# Mutating a nanobody against a Gordonia DUF3263 protein

The target is a DUF3263 domain-containing protein from Gordonia, and the sequence used here may represent one domain of it. The site lies mostly on helices and combines nonpolar and aromatic side chains with polar and charged ones.

Target sequence: MDASETRPPGEADAPGAHLSDDDRAIIDLSKRHYRTADAHAEAVRTELGLSVVDYFRELNRLVDDPEALAYSPIVVKRLRRNKLR

Starting nanobody: EVQLVESGGGLVQPGGSLRLSCAASGGTFSGVMIGWFRQAPGKEREFVAAIDPSSGDTAYADSVKGRFTISADNSKNTAYLQMNSLKPEDTAVYYCAKATIPGVRDWGQGTLVTVSS

In silico complex, binder last:
Amino acid sequence: MDASETRPPGEADAPGAHLSDDDRAIIDLSKRHYRTADAHAEAVRTELGLSVVDYFRELNRLVDDPEALAYSPIVVKRLRRNKLR
Amino acid sequence: EVQLVESGGGLVQPGGSLRLSCAASGGTFSGVMIGWFRQAPGKEREFVAAIDPSSGDTAYADSVKGRFTISADNSKNTAYLQMNSLKPEDTAVYYCAKATIPGVRDWGQGTLVTVSS
Repeated sequence: MDASETRPPGEADAPGAHLSDDDRAIIDLSKRHYRTADAHAEAVRTELGLSVVDYFRELNRLVDDPEALAYSPIVVKRLRRNKLR
Repeated sequence: EVQLVESGGGLVQPGGSLRLSCAASGGTFSGVMIGWFRQAPGKEREFVAAIDPSSGDTAYADSVKGRFTISADNSKNTAYLQMNSLKPEDTAVYYCAKATIPGVRDWGQGTLVTVSS
């Protein structure tokens, strides 16, 4: 049983405290389920105001960032697996 | 379905240049973002550059910005990675791949770039 389960998001010394609001938004949008890649890309453009290639670069940067891993471990670990496959 | 095949790797001296190619087969680039990644011996695979051939938008890893240029020629269904000012740290197997958000599907066999004096 993992004793670290007591670290909810948003606390003062919380995981991801050094991530910008934009970084958190990128991670949060990436964890949603999309039926198609086009739907995902549309959400990136409309909700984040980013090009798809910039979003992709930012995801690849965040995947290796310990603050991003701490913020959303499940999502970051899944993204790492997709990048490696 | 589009398959991508890398070519152009080789041995080059520090400060030299090399051009990698990523050719599409079985279709066209249309709607496909192309990414370059690399993996050095004993290290994790890392992002290098990406291009969306339909818009021309590009993005680069900080470690290669200013030295590498990604481009695409839609008429040849080929993307290119121009690598200038090469350093020993750039030694790696380079992979191109169809890049989709959120990830990369299917790696090719890669093309080896060795930067050594």

Residues are numbered sequentially along each chain, without an antibody numbering scheme. All structures and effects described here are computed predictions, and binding has not been measured.

In the starting complex, target Phe56 is surrounded by nanobody Met33 of CDR1, framework Phe37 and Phe47, Ala50 of CDR2, and Ala99 and Val104 of CDR3. Nanobody Ala59 lies against target Val53 and Arg57, while Ile101 meets target His40, Ala41, Val52 and Tyr55. Framework Trp107 reaches the end of the target chain at Leu84 and Arg85.

Every mutation is in the nanobody. Each variant is compared with the baseline, the best design up to that point, beginning with the starting sequence.

## Variant 1: Asp57→Ser

Asp57→Ser produces a large predicted loss. The CDR2 aspartate only grazes target Ser51 and Val53, yet with the shorter, uncharged serine the nanobody cannot be placed reliably. Such light contacts do not explain so large an effect. Asp57 stays.

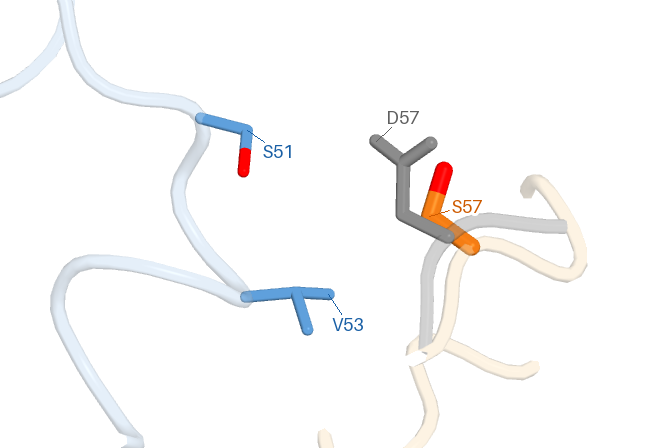
Asp57→Ser near target Ser51 and Val53, with the old side chain in gray, the new one in orange and target residues in blue. Each close-up shows one of several predicted models, with close polar atoms joined by dashes; the text goes by what most predictions agree on, which may be fewer bonds.

## Variant 2: Thr100→Leu

Thr100→Leu is predicted to destabilize the complex severely. This CDR3 threonine has only marginal contact with target Phe56, and the leucine variant has no dependable binding geometry. Threonine has a hydroxyl and branches next to the backbone, so it may help to shape the loop. The baseline is unchanged.

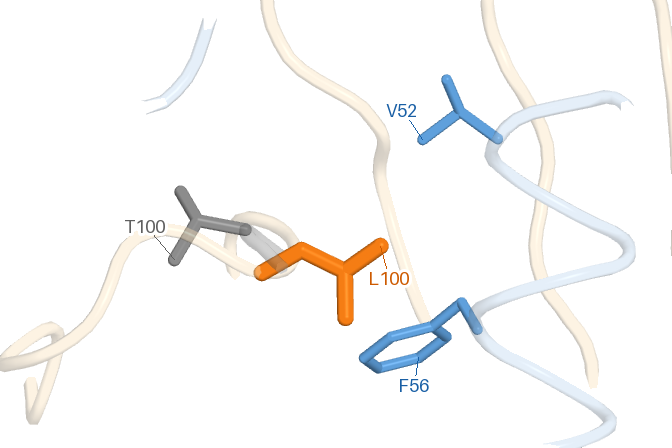
Thr100→Leu, overlaid on the baseline pose, with target Val52 and Phe56.

## Variant 3: Thr58→Trp

With Thr58→Trp, the nanobody is a far poorer predicted binder. Thr58 of CDR2 sits at the fringe of target Val53 and Asp54, and once it is replaced the arrangement of the complex becomes uncertain. A position that makes little contact need not have room for an indole ring, which may be the difficulty here. Threonine is retained.

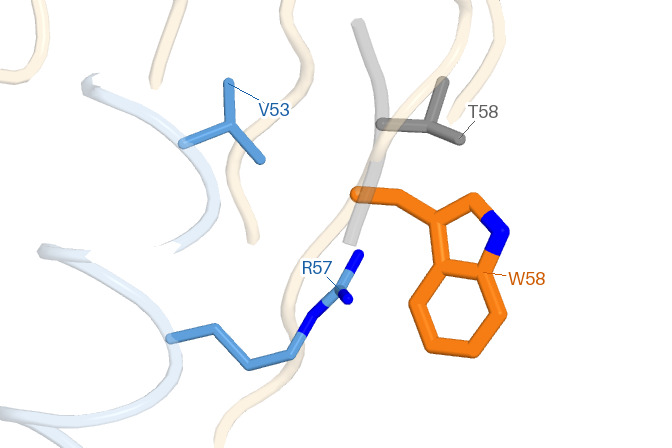
Thr58→Trp beside target Val53 and Arg57.

## Variant 4: Ile101→Leu

Ile101→Leu is expected to enhance affinity. Both side chains reach from CDR3 to target His40, Ala41, Val52 and Tyr55, although in the variant nanobody Trp107 no longer rests on target Leu84.

Leucine has the same volume and nonpolar character as isoleucine but branches one carbon farther from the backbone. Since its partners are unchanged, the gain may come from a more comfortable fit against these aliphatic groups and aromatic rings. Leu101 enters the baseline.

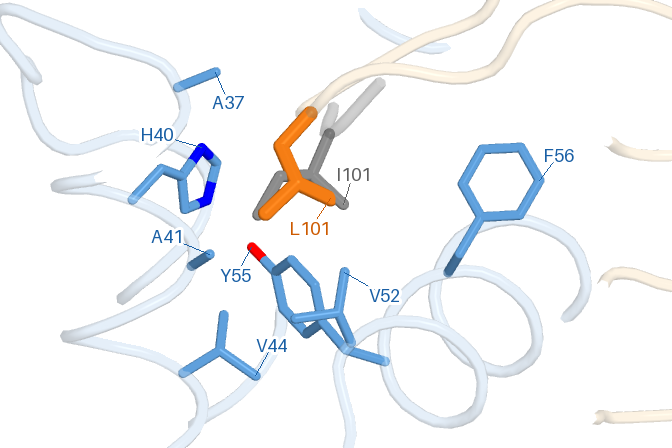
Ile101→Leu among target residues including His40, Ala41, Val52 and Tyr55.

## Variant 5: Asp57→Ser

When Asp57→Ser is made on the Leu101 baseline, the modelled interaction gets weaker. Aspartate brushes target Ser51 and Val53, whereas serine brushes only Val53. The nanobody also shifts, and its Phe37 loses contact with target Asn60.

The same mutation is thus unfavorable in both backgrounds, though less so here, which shows that the size of an effect can depend on the rest of the sequence. The baseline keeps aspartate.

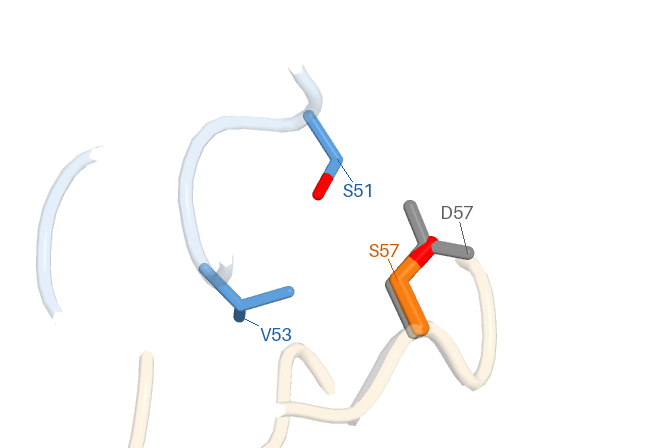
Asp57→Ser with target Ser51 and Val53.

## Variant 6: Ala50→Leu

Ala50→Leu is expected to reduce affinity. The CDR2 alanine touches target Phe56, and leucine extends that contact to Val53. Nanobody Asp57 also settles against Val53, but Phe37 parts from target Asn60 and Pro102 from target Leu79.

The larger side chain may act as a wedge, adding local contact while disturbing the fit farther away. The mutation is not kept.

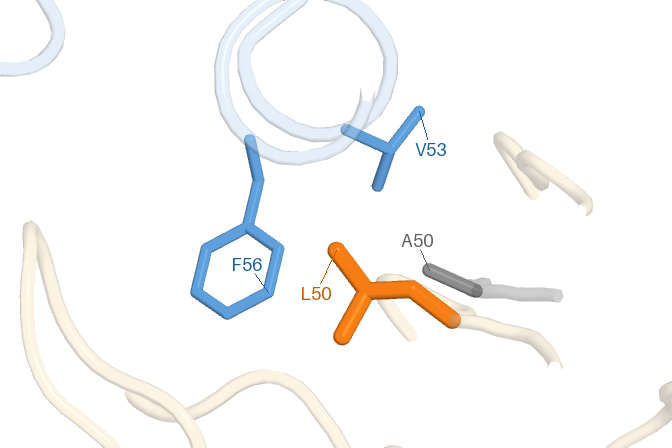
Ala50→Leu next to target Val53 and Phe56.

## Variant 7: Ala59→Lys

A large predicted loss follows from Ala59→Lys. The alanine methyl in CDR2 fits against target Val53 and Arg57, while the lysine variant yields no trustworthy placement. A long, positively charged chain probably suits neither the available space nor the neighboring arginine. Ala59 remains.

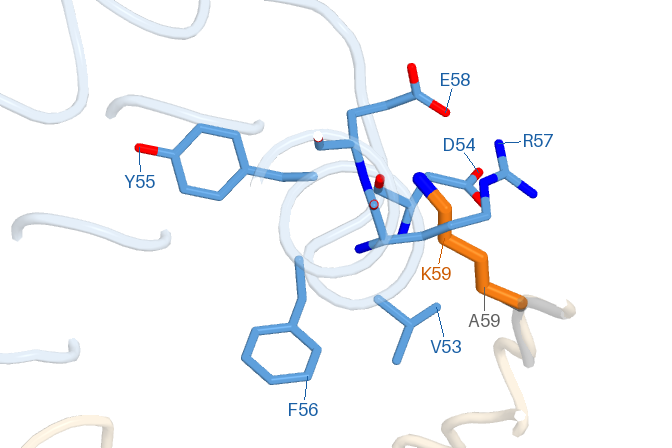
Ala59→Lys, superimposed on the baseline pose, with target Val53 through Glu58.

## Variant 8: Pro102→Phe

Pro102→Phe leaves predicted affinity essentially unchanged. The CDR3 proline lies against target Leu79, whereas phenylalanine meets target Thr36 and Ala37. Nanobody Phe37 also loses its contact with target Asn60. The aromatic ring appears to exchange one patch of surface for another without net benefit, and the baseline retains proline.

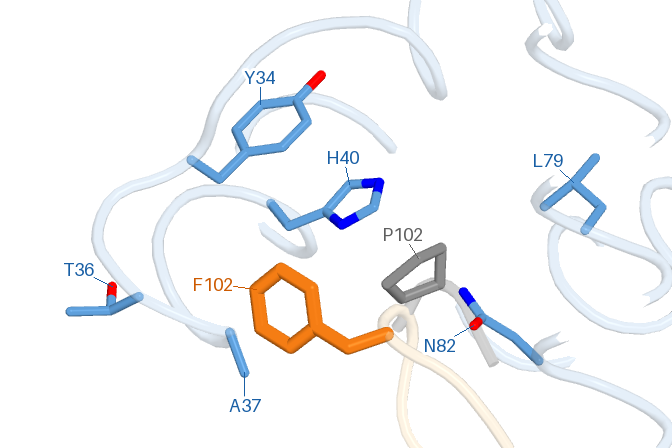
Pro102→Phe with nearby target residues including Thr36, Ala37 and Leu79.

## Variant 9: Ala59→His

Ala59→His makes the modelled interaction much weaker. Alanine's packing against target Val53 and Arg57 gives way to a complex with no well-defined arrangement. Histidine is mostly neutral and shaped quite differently from lysine, so their similar outcomes suggest that bulk is the shared problem. The variant is set aside.

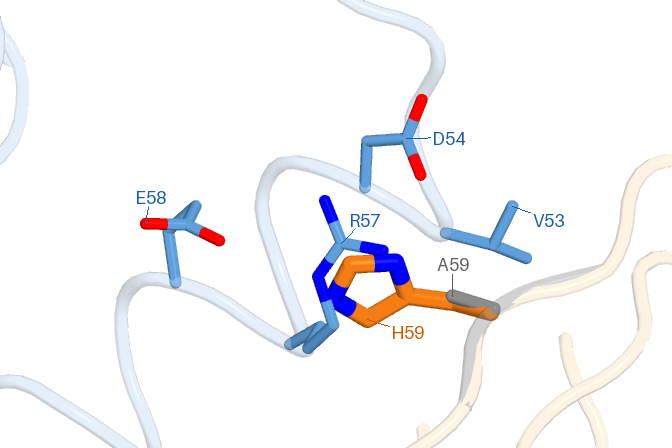
Ala59→His, overlaid on the baseline pose, with target Val53, Asp54, Arg57 and Glu58.

## Variant 10: Asp57→Gly

Asp57→Gly is predicted to destabilize the complex greatly. It removes the side chain that skims target Ser51 and Val53, and no reliable binding mode emerges. Together with the serine variants, this suggests that the carboxylate supports the shape of CDR2 or its charge balance, though the contacts establish neither. Aspartate is again retained.

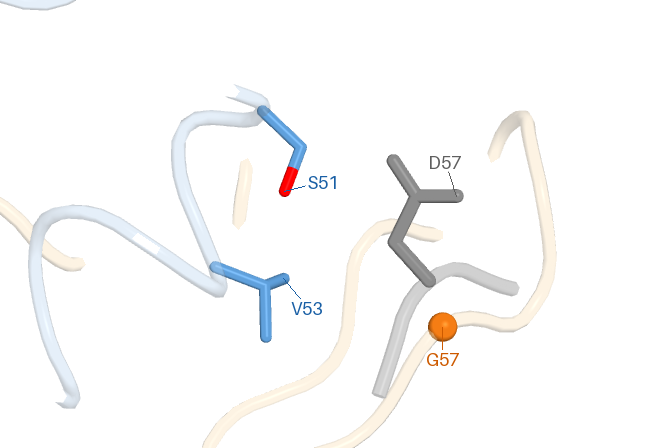
Asp57→Gly beside target Ser51 and Val53.

## Variant 11: Pro102→Gly

Pro102→Gly gives a predicted gain. Proline's contact with target Leu79 disappears, and glycine only lightly touches target Asn82. Farther along CDR3, however, Val104 now rests against target Lys83.

Proline restricts the backbone, whereas glycine allows angles that other residues seldom adopt. That freedom may let the loop settle more favorably, outweighing the lost packing. The baseline now carries Leu101 and Gly102.

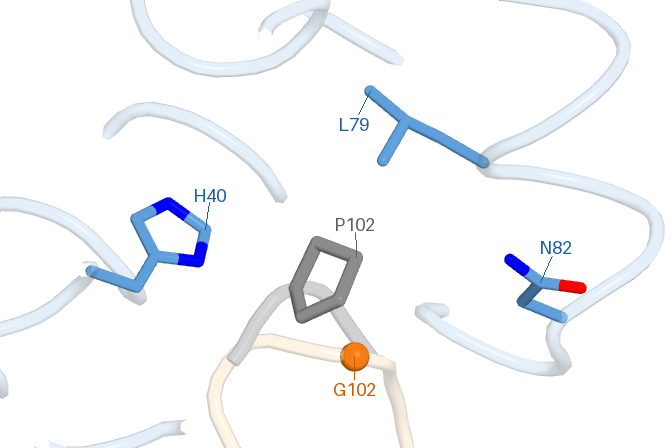
Pro102→Gly with target His40, Leu79 and Asn82.

## Variant 12: Asp52→Gly

The Asp52→Gly variant is a poorer predicted binder. Both residues make only glancing contact with target Val53, so the contacts offer no explanation. Glycine may loosen a part of CDR2 that benefits from being ordered. Asp52 stays.

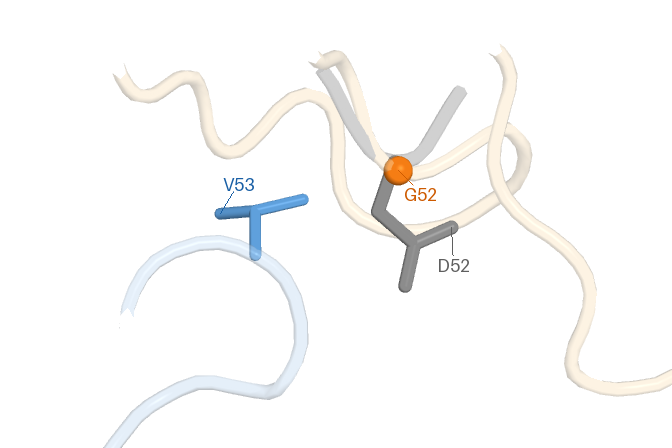
Asp52→Gly near target Val53.

## Variant 13: Ile51→Leu

Ile51→Leu is predicted to be roughly neutral. Either isomer at this CDR2 position scarcely reaches target Val53. Neighboring Ala50 loses its contact with target Phe56, apparently at little cost. With no clear advantage to leucine, the baseline keeps isoleucine.

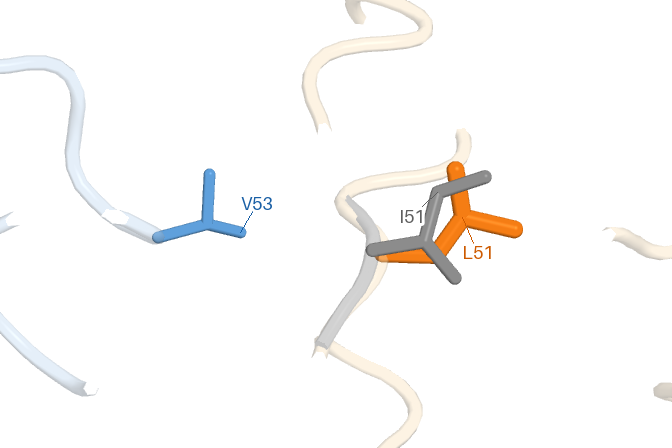
Ile51→Leu near target Val53.

## Variant 14: Thr100→Met

Thr100→Met is expected to reduce affinity. Methionine, like threonine, hardly touches target Phe56, but contacts lapse elsewhere: nanobody Phe37 with target Asn60, Ala50 with target Phe56, and Val104 with target Lys83.

Leucine and methionine are both larger than threonine and lack its hydroxyl and its branch beside the backbone. Their losses fit the idea that Thr100 helps position CDR3, and it remains in the baseline.

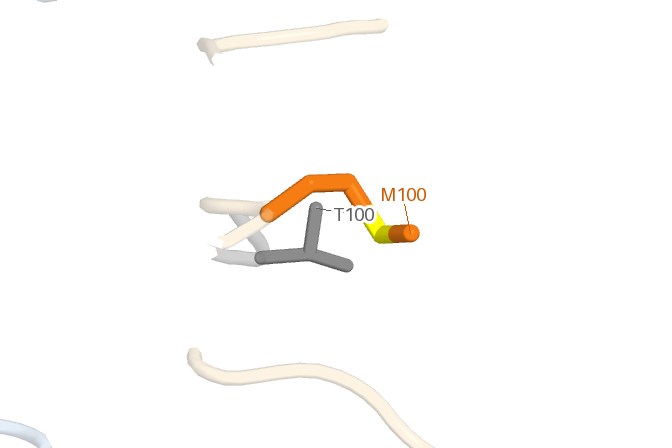
Thr100→Met, with no target residue close enough to be drawn.

## Variant 15: Val104→Ile

With Val104→Ile, the modelled interaction is about as strong as before. In the current baseline this CDR3 valine contacts target Lys83. Isoleucine instead meets target Phe56, while nanobody Trp107 picks up Lys83. The extra carbon seems to redistribute packing without improving it, so valine is kept.

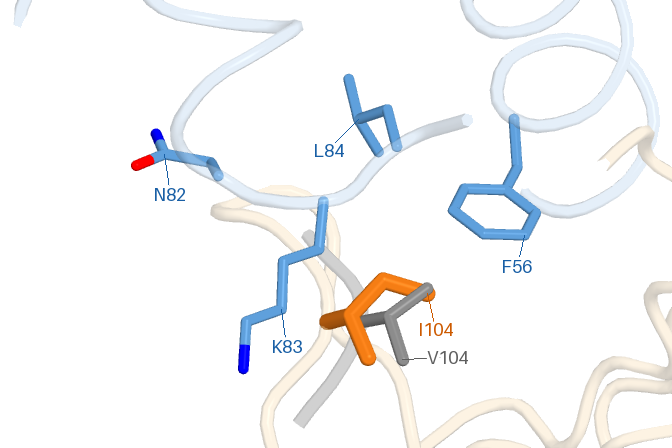
Val104→Ile among target Phe56, Asn82, Lys83 and Leu84.

## Variant 16: Leu101→Pro

Leu101→Pro is predicted to stabilize the complex. Proline preserves the contacts with target His40, Ala41 and Tyr55 but gives up Val52. Nanobody Thr100 gains contact with target Ala37, and Trp107 replaces Val104 against target Lys83.

The proline ring offers a compact nonpolar surface that often pairs well with aromatic rings. It also constrains the backbone and, next to Gly102, may favor a turn that suits this site. Pro101 joins Gly102 in the baseline.

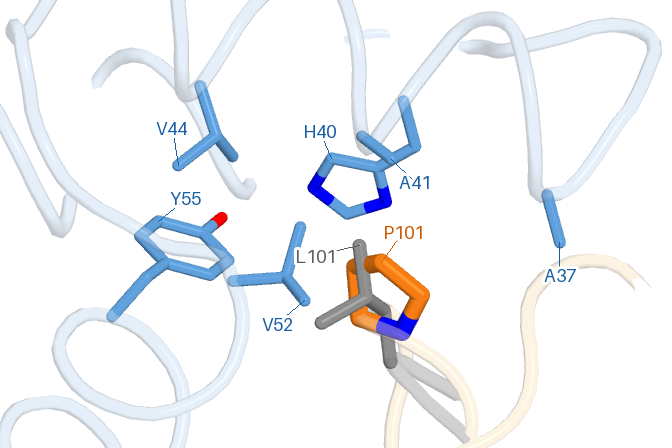
Leu101→Pro among target residues including Ala37, His40, Ala41, Val52 and Tyr55.

## Variant 17: Ala50→Ser

Ala50→Ser yields a far poorer predicted binder. In this baseline the alanine lies against target Val53, and with serine the nanobody's position can no longer be assigned with confidence. The change in size is small, so a plausible cause is the cost of placing a hydroxyl against a nonpolar surface. Alanine is retained.

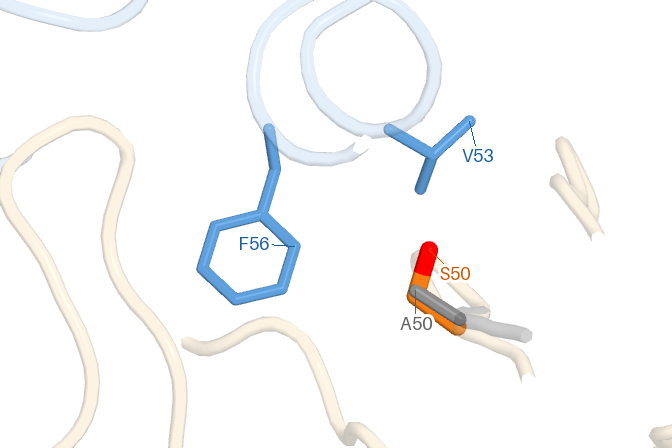
Ala50→Ser beside target Val53 and Phe56.

## Variant 18: Ala50→Leu

On the baseline with Pro101 and Gly102, Ala50→Leu brings a predicted loss. Leucine adds target Phe56 to alanine's contact with Val53, and nanobody Asp57 again gains Val53. Meanwhile, nanobody Met33 separates from target Phe56, Phe37 from target Asn60, and Asp52 from target Val52.

As before, added bulk seems to disturb the surrounding fit. Read with the serine result, this suggests that position 50 needs to be both small and nonpolar. The baseline stands.

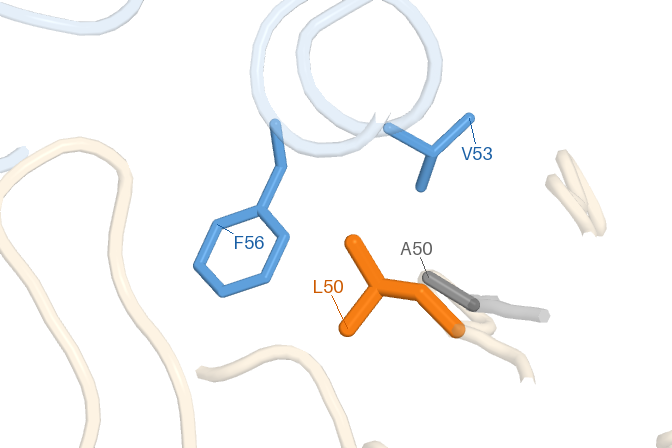
Ala50→Leu with target Val53 and Phe56.

## Variant 19: Gly102→Lys

The modelled interaction gets weaker with Gly102→Lys. Both residues form a backbone hydrogen bond to target Asn82, so the lysine side chain adds no new partner, and nanobody Asp52 loses contact with target Val52. Glycine outperforms both lysine and proline here, and phenylalanine only matches proline, a pattern consistent with a benefit from backbone freedom. Gly102 is kept.

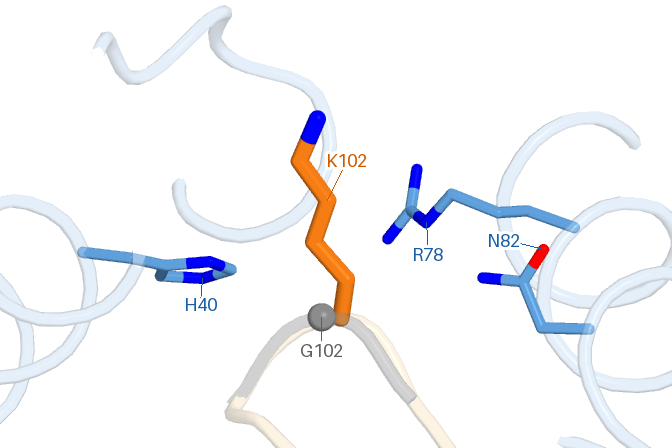
Gly102→Lys near target His40, Arg78 and Asn82.

## The final design: Ile101→Pro and Pro102→Gly

The best design overall is variant 16, which carries Pro102→Gly and, by way of leucine, Ile101→Pro. It is a far better predicted binder than the starting nanobody, and its interface is modelled with confidence.

Final sequence: EVQLVESGGGLVQPGGSLRLSCAASGGTFSGVMIGWFRQAPGKEREFVAAIDPSSGDTAYADSVKGRFTISADNSKNTAYLQMNSLKPEDTAVYYCAKATPGGVRDWGQGTLVTVSS

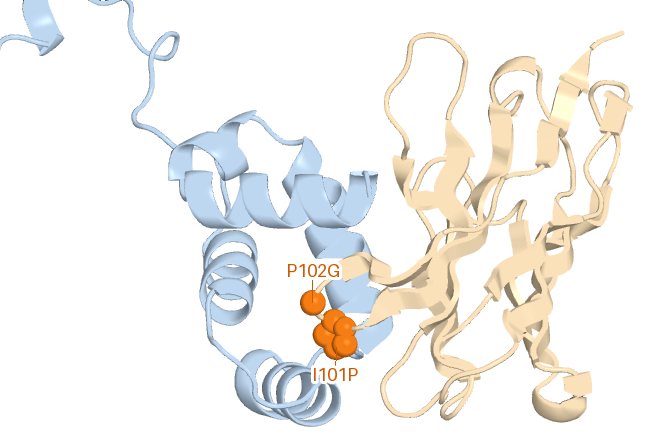
The whole final complex, with the target in pale blue, the nanobody in pale orange and the side chains that differ from the start as orange spheres.

## What this target wants from a binder

The predictions favor a close nonpolar fit around target Val53 and Phe56. Nanobody Met33, Phe37, Phe47 and Ala99 surround Phe56, while Met33, Ala50 and Ala59 cover Val53. Of these positions only 50 and 59 are varied, and both favor alanine. Avoid added bulk at either, and a hydroxyl at 50.

In CDR3, the predictions favor a compact nonpolar residue at 101 against target His40, Ala41 and Tyr55, followed by glycine, whose backbone hydrogen-bonds to target Asn82. Proline does best at 101, although it is tested only beside Gly102. Framework Trp107 extends the interface to target Lys83 and Arg85. The conservative aliphatic exchanges at nanobody positions 51 and 104 make little difference.

The predictions also favor keeping the short polar side chains of nanobody Asp52, Asp57, Thr58 and Thr100. Avoid trimming these aspartates or replacing these threonines with large hydrophobic residues. Their contacts look minor when they are mutated, yet every replacement tried is expected to reduce affinity.